The target is an integrase DNA-binding domain-containing protein from Orbaceae, possibly one domain of a longer chain. Integrases splice mobile DNA into a host genome. The binder is a nanobody of 115 residues, numbered sequentially along the chain rather than by an antibody scheme. Every structure and binding effect described here was computed; nothing was measured.

Target sequence: MAIKTTPLTDTQIKSLKATNKDKKYFDGGGLFLLVKSTGVKLWRFKYKKTISNKEILLSFGKYPEISLKQIRTLRDEV

Starting design, the first parent: QVQLQESGGGLVQPGGSLRLSCAASGSSIVPILTGWYRQPPGKQREWVATILRRGTAVYADSVKGRFAISRDNAKNTVYLQMNDLKPEDTAVYYCNAQWEGFDSWGQGTQVTVSS

In silico complex, binder last:
């Protein structure tokens, strides 16, 4: 059974508020938005290398400096 | 262990051009991504552009059409070609490169756009 991730929208992201904990919101394909307890929203991308099976975590920058459209391009082209 | 060195900054008139370089030493491995960032006087560091190992480039809206990021793998160097420079482009420019499990920042190079 495949697990579906509902893609994020700009409206949804704008409504996200900081909590007492860092929280991840997934867009699919290993891309997520990390909402820090400080309120900063950071783009992160996690994937596995095909050969080594090693997990790689990349940091790109902040929403909205990097838009949802821009980060999806980066995710898809990694 | 991997060191990044920015160069190519300087003083230029509005409308002018500069090419910044970000040279990596201490490894021959091409980073997964390299980004350019800038810190204007009295402001927080802001994202400018990113280039991926595979060559895809993405730009901040404020620089689209004026700046171009590129890479020379033989020299392990990433460039930022800055055209049609404006006073608001004045900043210290930094590069950041990310590999598996670590990243590195350069020391910064000053770009001043002034008439």
């Amino acid at each position: 059974m495949a697990i579906k991730t509902t893609p994020l929208t700009d409206t949804q992201i704008k409504s996200l508020k900081a909590t007492n904990k860092d929280k991840k919101y997934f867009d699919g394909g290993g891309l997520f938005l990390l909402v820090k307890s400080t309120g900063v929203k950071l783009w992160r991308f996690k994937y596995k290398k095909t050969i080594s099976n090693k997990e790689i975590l990349l940091s790109f920058g902040k929403y909205p400096e990097i838009s949802l459209k821009q980060i999806r391009t980066l995710r898809d082209e990694v | 262990q991997v060191q990044l060195q920015e160069s190519g900054g300087g003083l230029v008139q509005p409308g002018g051009s500069l090419r910044l370089s970000c040279a990596a030493s201490g490894s021959s491995i091409v980073p997964i991504l390299t980004g350019w960032y800038r810190q204007p006087p009295g402001k927080q560091r802001e994202w400018v552009a990113t280039i991926l190992r595979r060559g895809t480039a993405v730009y901040a809206d404020s620089v689209k059409g004026r700046f171009a990021i590129s890479r020379d793998n033989a020299k392990n160097t990433v460039y930022l070609q800055m055209n049609d420079l404006k006073p608001e482009d004045t900043a210290v420019y930094y590069c950041n490169a990310q590999w598996e499990g670590f990243d590195s920042w350069g020391q910064g190079t000053q770009v001043t756009v002034s008439s």

The starting design was modelled across a strand-rich face of the target and an adjoining helix. In CDR1, I32 and L33 sat on the target's L58, and L33 also reached F60. In CDR2, L52 lay against L74, E77 and V78, T56 touched E77, and V58 covered Q70 and L74, while the backbone of Y59 hydrogen-bonded to Q70. CDR3 supplied Q98, whose side chain hydrogen-bonded to the backbone of S59, and E100, which formed a salt bridge with K49 and also rested on I56. Two framework residues helped: the Y37 side chain hydrogen-bonded to the backbone of F60, and W47 covered E65 and I66, with a backbone hydrogen bond to E65.

## Positions 52 and 59

The variant carried two CDR2 swaps, L to Y at position 52 and Y to S at position 59, and it ranked worse than the parent. The binder's L52 had been a greasy contact for L74, E77 and V78. Y52 kept E77 and V78 and hydrogen-bonded to the backbone of L74, but S59 lost the backbone hydrogen bond to Q70. Nearby, W47 let go of E65 and V58 of L74, while Y37, Q44 and R45 picked up I66, P64 and E65. The new contacts apparently did not repay the lost ones, though the two swaps cannot be separated. The parent stayed as it was.

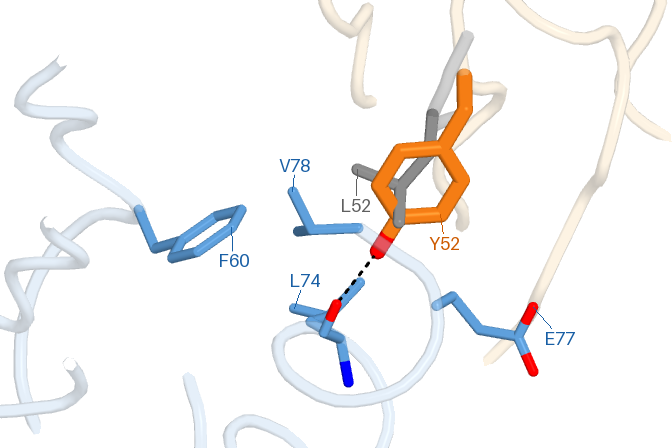
L to Y at position 52, with the old side chain in gray, the new one in orange and the target's F60, L74, E77 and V78 in blue. Dashes in these pictures mark polar contacts in a single prediction; the discussion ignores those that don't recur across predictions.

## Positions 100 and 101

Here E became D at position 100 and G became D at position 101, side by side in CDR3. The pair was predicted to stabilize the complex, and both swaps were carried forward into a new parent. D100 did all that E100 had done, keeping the salt bridge with the target's K49 and the contact with I56. G101 had touched nothing steadily; D101 formed a salt bridge with K54. A second acid facing a second lysine is a likely reason for the gain, although the shorter acid at 100 may have contributed.

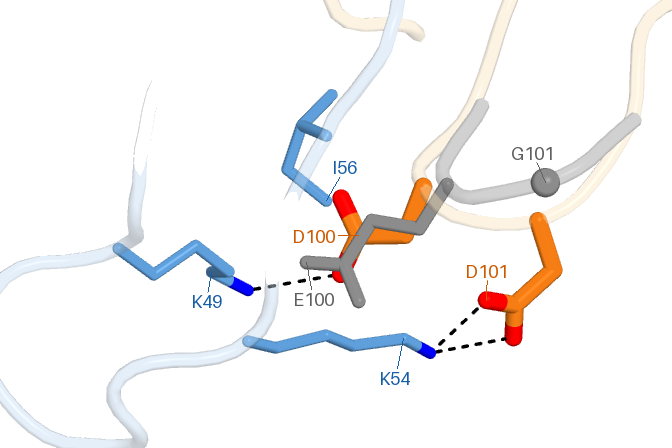
E to D at position 100 and G to D at position 101, with the target's K49, K54 and I56.

## Positions 28 and 101

Two swaps were made, S to D at position 28 in CDR1 and D back to G at position 101 in CDR3, and the result was a predicted loss. Position 28 had no steady contact with the target before or after. At 101, the salt bridge with K54 vanished, leaving G101 only a faint brush with I56. Losing that charge pair probably explains much of the drop, but an effect of D28 was not ruled out. D101 stayed in the parent.

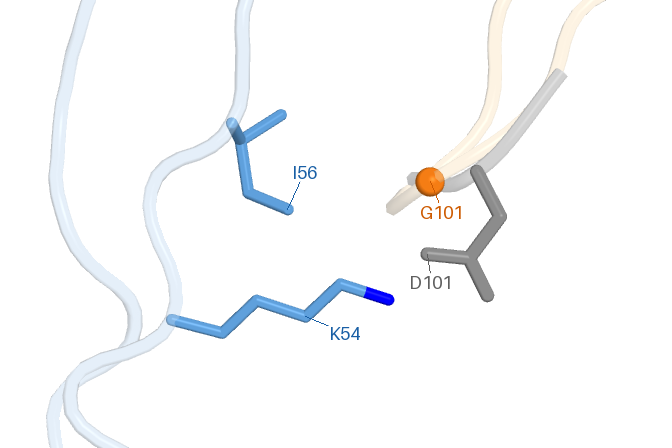
D to G at position 101, with the target's K54 and I56.

## Positions 58, 102 and 103

This variant combined V to A at position 58 in CDR2 with F to S at position 102 and D to S at position 103 in CDR3. It ranked better, and all three swaps entered the parent. The contacts do not explain why. A58 held on to the target's L74 but gave up Q70, and neighboring T50 kept only a light touch on L74. Positions 102 and 103 had no steady contact with the target in either version. The gain belongs to the trio, since no variant tested its members singly.

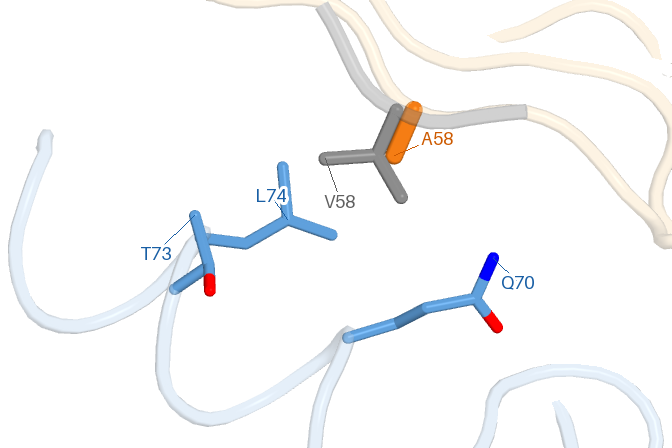
V to A at position 58, with the target's Q70, T73 and L74.

## Positions 33, 59 and 101

L to F at position 33, Y to F at position 59 and D to R at position 101 were tried together, and the variant was expected to hurt binding badly. F33 still covered the target's L58 and F60, and the backbone of F59 still bonded to Q70. At 101 the change was starker: an acid paired with K54 gave way to a positive side chain crowding that same lysine. Like charges repel, which probably accounts for part of the large loss. Q44 also lost its hydrogen bond to K62, and Q98 its packing against S59. The parent was kept.

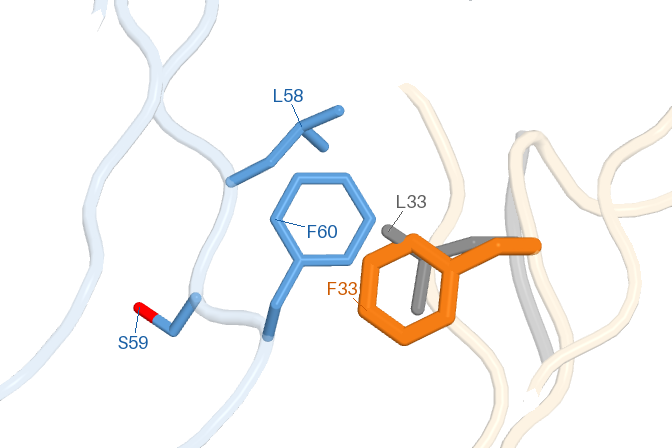
L to F at position 33, with the target's L58, S59 and F60.

## Positions 32 and 58

I to P at position 32 in CDR1 and A to Y at position 58 in CDR2 made up this variant, which ranked far worse. In the parent, I32 rested on the target's L58 and A58 on L74. The model did not settle on a trustworthy placement for the variant, so no new contacts can be read. Tyrosine is much bulkier than alanine and may not have fitted beside L74, but the proline could equally have been at fault. Neither swap was kept.

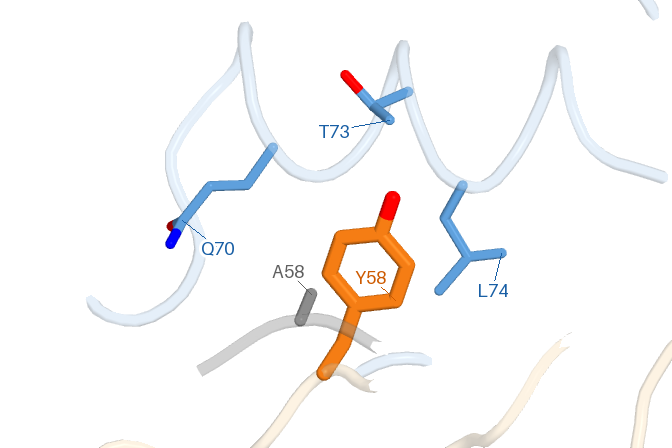
A to Y at position 58, with the target's Q70, T73 and L74.

## Positions 32 and 52

I to V at position 32 and L to Q at position 52 were predicted to destabilize the complex strongly. Both parent residues were greasy, I32 meeting the target's L58 and L52 meeting L74, E77 and V78. No dependable arrangement emerged for the variant. Polar glutamine is a poor match for L74 and V78, which may have mattered more than the mild trim from isoleucine to valine, though the pair was never split. The parent was unchanged.

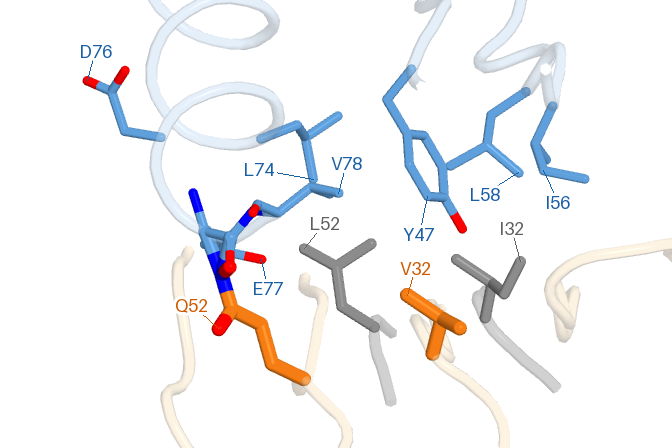
I to V at position 32 and L to Q at position 52, with the target's Y47, I56, L58, L74, D76, E77 and V78.

## Positions 54 and 100

With R to F at position 54 in CDR2 and D to N at position 100 in CDR3, the variant ranked far worse. R54 had only grazed the target's E77 and V78, and F54 held nothing steadily. N100 stayed near K49 and hydrogen-bonded to Y47, but it lost contact with I56 and, being uncharged, could not keep the salt bridge with K49. That missing charge is a plausible main cause. The parent kept R54 and D100.

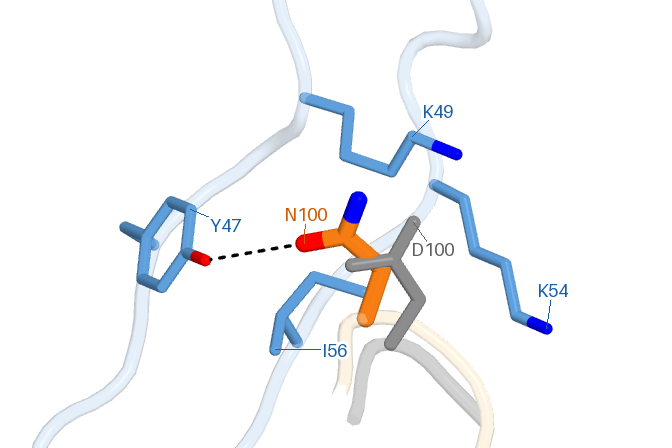
D to N at position 100, with the target's Y47, K49, K54 and I56.

## Positions 54 and 101

R to Y at position 54 came with D to S at position 101, and a predicted loss followed. Y54 gave up the light touch R54 had on the target's E77 and V78. S101 still reached K54, now through a hydrogen bond instead of a salt bridge. A neutral partner for a lysine is usually weaker than an acid, which fits the result, with some doubt left by the swap at 54. Neither was adopted.

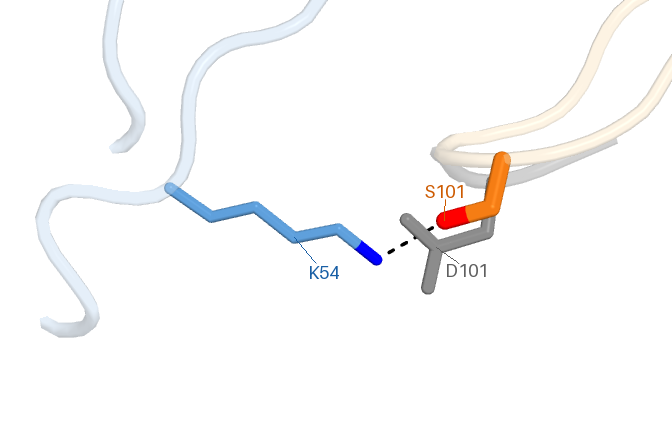
D to S at position 101, with the target's K54.

## Positions 33 and 100

In this variant L became R at position 33 and D became Y at position 100; it ranked worse than the parent. R33 hydrogen-bonded to the backbone of the target's S59 and stayed on F60 but left L58. Y100 lay against Y47 and K49 and hydrogen-bonded to Y47, without the salt bridge to K49. I32 gained Y47, while T50 and L52 gained F60; Q98 lost its packing on S59. The many new contacts seemingly did not make up for the lost acid and the lost greasy contact. The parent carried on.

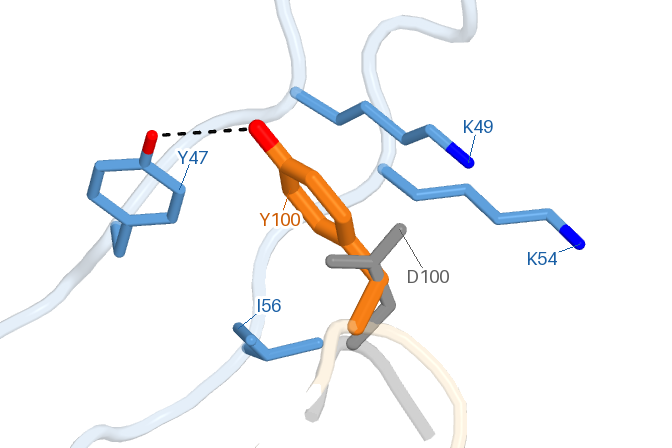
D to Y at position 100, with the target's Y47, K49, K54 and I56.

## Positions 52 and 100

L to Y at position 52 was paired with D to I at position 100, and the variant was expected to hurt binding severely. The parent's L52 covered the target's L74, E77 and V78, and its D100 paired with K49. The variant's own placement could not be trusted. Isoleucine has no charge to offer K49, a likely contributor to the loss. The parent remained in place.

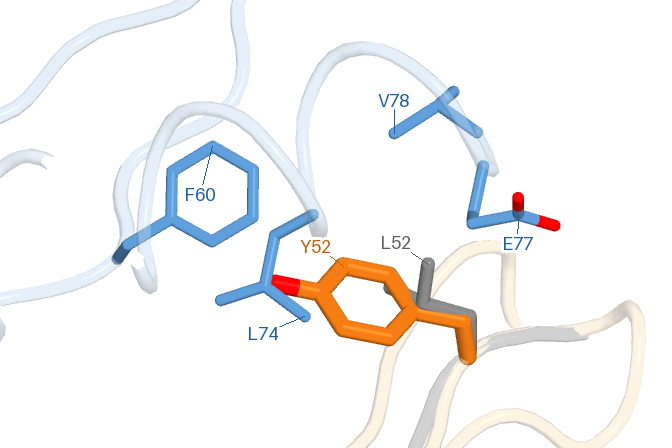
L to Y at position 52, laid onto the earlier design's pose, with the target's F60, L74, E77 and V78.

## Positions 29, 58 and 101

I to S at position 29 in CDR1, A to L at position 58 and D to S at position 101 gave a large predicted loss. Position 29 had no steady contact either way. L58 of the binder touched more than A58 had, adding the target's Q70 and T73 to L74, while S101 replaced the salt bridge to K54 with a hydrogen bond. More contact at 58 plainly did not rescue the variant, and the weaker partner for K54 probably counted against it. None of the three was retained.

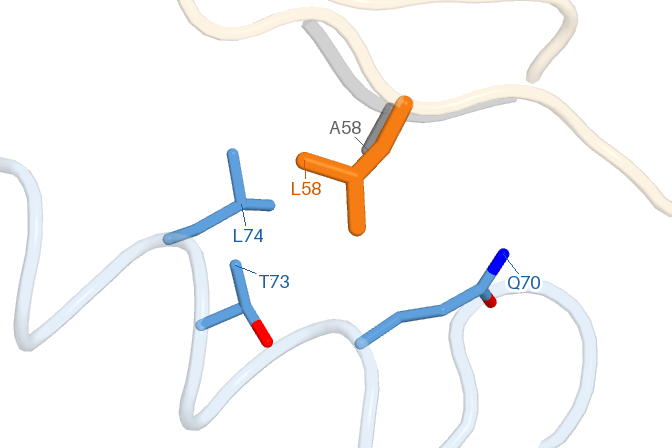
A to L at position 58, with the target's Q70, T73 and L74.

## Positions 33, 52 and 100

The swaps were L to Y at position 33, L to R at position 52 and D to E at position 100, and together they ranked far worse. The parent's leucines had covered L58 and F60 from position 33, and L74, E77 and V78 from position 52. With no reliable placement, the new contacts are unknown. Putting a charged arginine where leucine had met L74 and V78 is a likely problem. E100 kept the acid, so charge at that position does not explain the loss. The parent did not change.

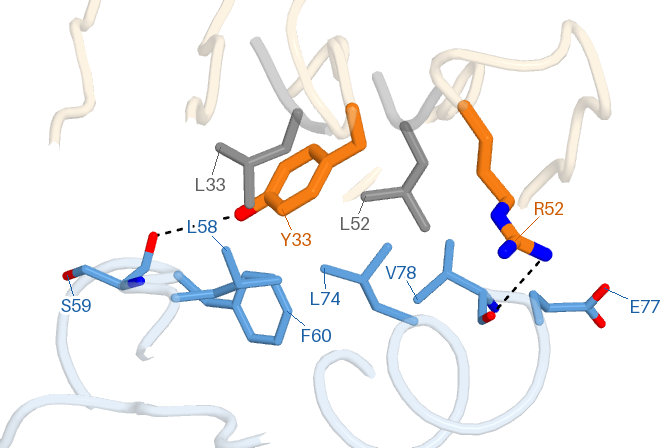
L to Y at position 33 and L to R at position 52, with the target's L58, S59, F60, L74, E77 and V78.

## Positions 50, 54 and 59

Three CDR2 swaps, T to N at position 50, R to H at position 54 and Y to H at position 59, were predicted to destabilize the complex by a wide margin. T50 and R54 had made only light contact, with the target's L74 and with E77 and V78, and Y59 had used its backbone to bond Q70. The model gave no dependable pose, so the contacts cannot say which swap did the harm. All three original residues stayed.

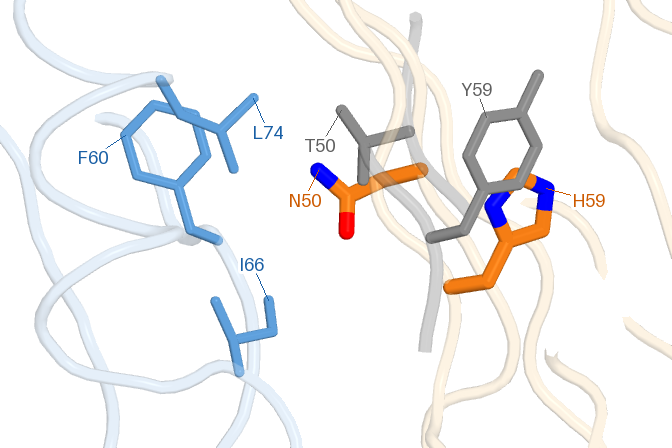
T to N at position 50 and Y to H at position 59, with the target's F60, I66 and L74.

## Positions 32, 33 and 58

I to T at position 32, L to I at position 33 and A to K at position 58 formed a variant that ranked far worse. I32 and L33 had together covered the target's L58, with L33 also on F60, and A58 had sat on L74. The new placement was too uncertain to interpret. Long, charged lysine in place of small alanine beside a leucine is one plausible cause; the more polar threonine is another. The parent went on unaltered.

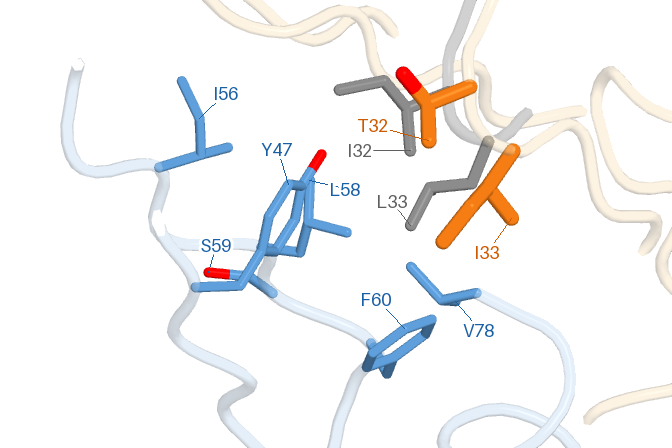
I to T at position 32 and L to I at position 33, with the target's Y47, I56, L58, S59, F60 and V78.

## Positions 56, 58 and 100

T to N at position 56, A to I at position 58 and D to N at position 100 brought a large predicted loss. In the parent, T56 touched the target's E77, A58 touched L74, and D100 held K49 in a salt bridge. The variant could not be placed reliably. Asparagine cannot supply the negative charge that K49 had been paired with, which may explain part of the result. No swap was carried over.

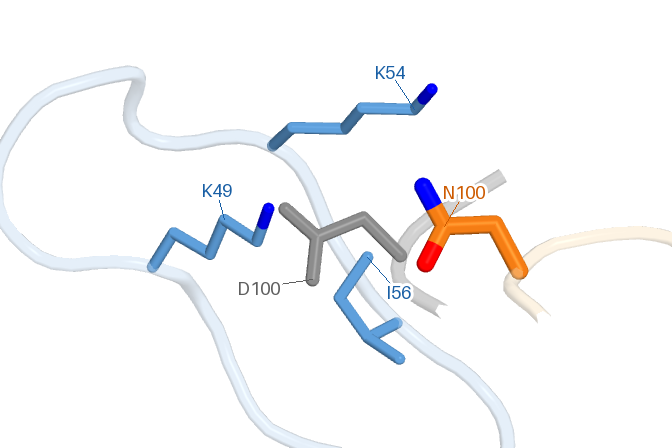
D to N at position 100, with the target's K49, K54 and I56.

## Positions 54 and 101, with threonine

R to Y at position 54 returned, this time with D to T at position 101, and the variant ranked far worse. Y54 again had no steady contact. T101 rested against the target's K54 but formed neither the salt bridge of D101 nor the hydrogen bond seen with S101. Because the serine version carried the same swap at 54 and lost less, the polar link to K54 seems to matter. D101 was kept.

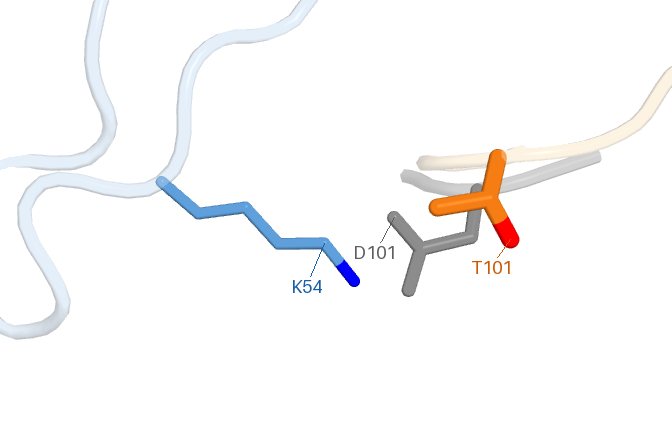
D to T at position 101, with the target's K54.

## Positions 50 and 59

T to A at position 50 and Y to F at position 59 were expected to hurt binding heavily. A50 lost the light touch on the target's L74, while the backbone of F59 still bonded to Q70. Elsewhere, L33 came off L58 and Y37 lost its hydrogen bond to the backbone of F60. Those losses fit a disturbed interface, but the contacts do not show which small swap set them off. The parent was left alone.

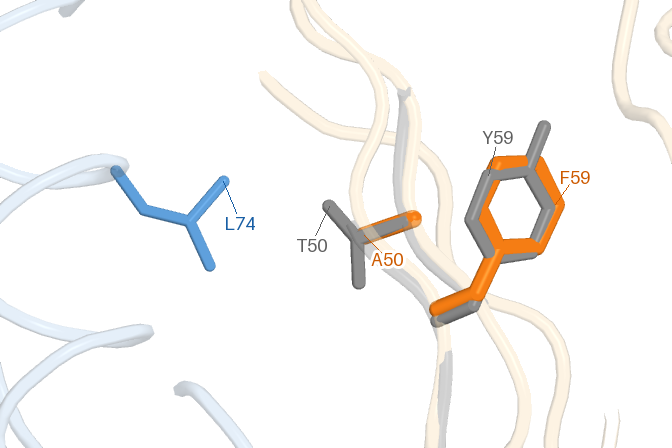
T to A at position 50 and Y to F at position 59, with the target's L74.

## Positions 33 and 52

L to R at position 33 and L to P at position 52 produced a variant that ranked far worse. The two leucines had supplied greasy cover for L58 and F60 on one side and for L74, E77 and V78 on the other. No trustworthy pose came out. Replacing both probably stripped away much of the nonpolar contact, though their shares cannot be divided. The parent stood.

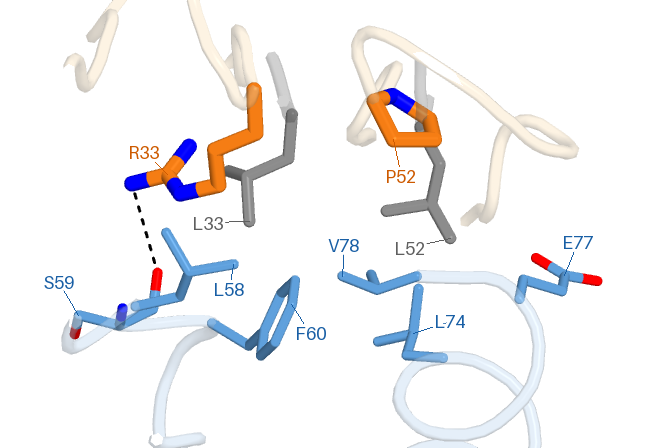
L to R at position 33 and L to P at position 52, with the target's L58, S59, F60, L74, E77 and V78.

## What this target wants from a binder

The overall best was the parent that came out of the swaps at positions 58, 102 and 103, which also carried D100 and D101. It was predicted to bind far better than the starting design.

Final design: QVQLQESGGGLVQPGGSLRLSCAASGSSIVPILTGWYRQPPGKQREWVATILRRGTAAYADSVKGRFAISRDNAKNTVYLQMNDLKPEDTAVYYCNAQWDDSSSWGQGTQVTVSS

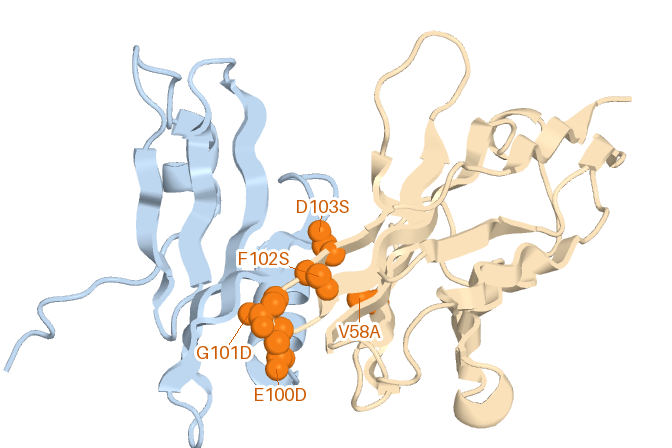
The whole final complex, with the target in pale blue, the binder in pale orange and the side chains that differ from the start as orange spheres.

The predictions favor an acid at both 100 and 101, facing the target's K49 and K54. At 101, G, S, T and R all appeared in losing variants, and R, which brought like charge to K54, is the one to avoid most clearly on chemical grounds. At 100, the uncharged N, Y and I lost the salt bridge or left no readable pose. Aspartate is the safer choice there, though glutamate also paired with K49 in the starting design.

They also favor nonpolar side chains at 32, 33 and 52, where I32 and L33 cover L58, L33 reaches F60, and L52 meets L74, E77 and V78. Every replacement tried at these positions ranked worse, even similar ones such as V at 32 or F and I at 33, but always alongside other swaps. Position 58 appears to suit a small residue: Y, L, K and I all sat in variants that lost heavily, and L did so despite touching more of the target. More contact is therefore not a dependable guide.

Y59 is best left alone, although its bond to Q70 comes from the backbone and survived the swap to F, so the contacts do not reveal what its side chain adds. T50, R54 and T56 also merit caution, since changes there came only in losing combinations. Serines at 102 and 103 were accepted as part of a winning trio, with their separate effects unknown. The supporting bonds from Y37, Q44, W47 and Q98 are worth preserving, though none of those four was itself swapped.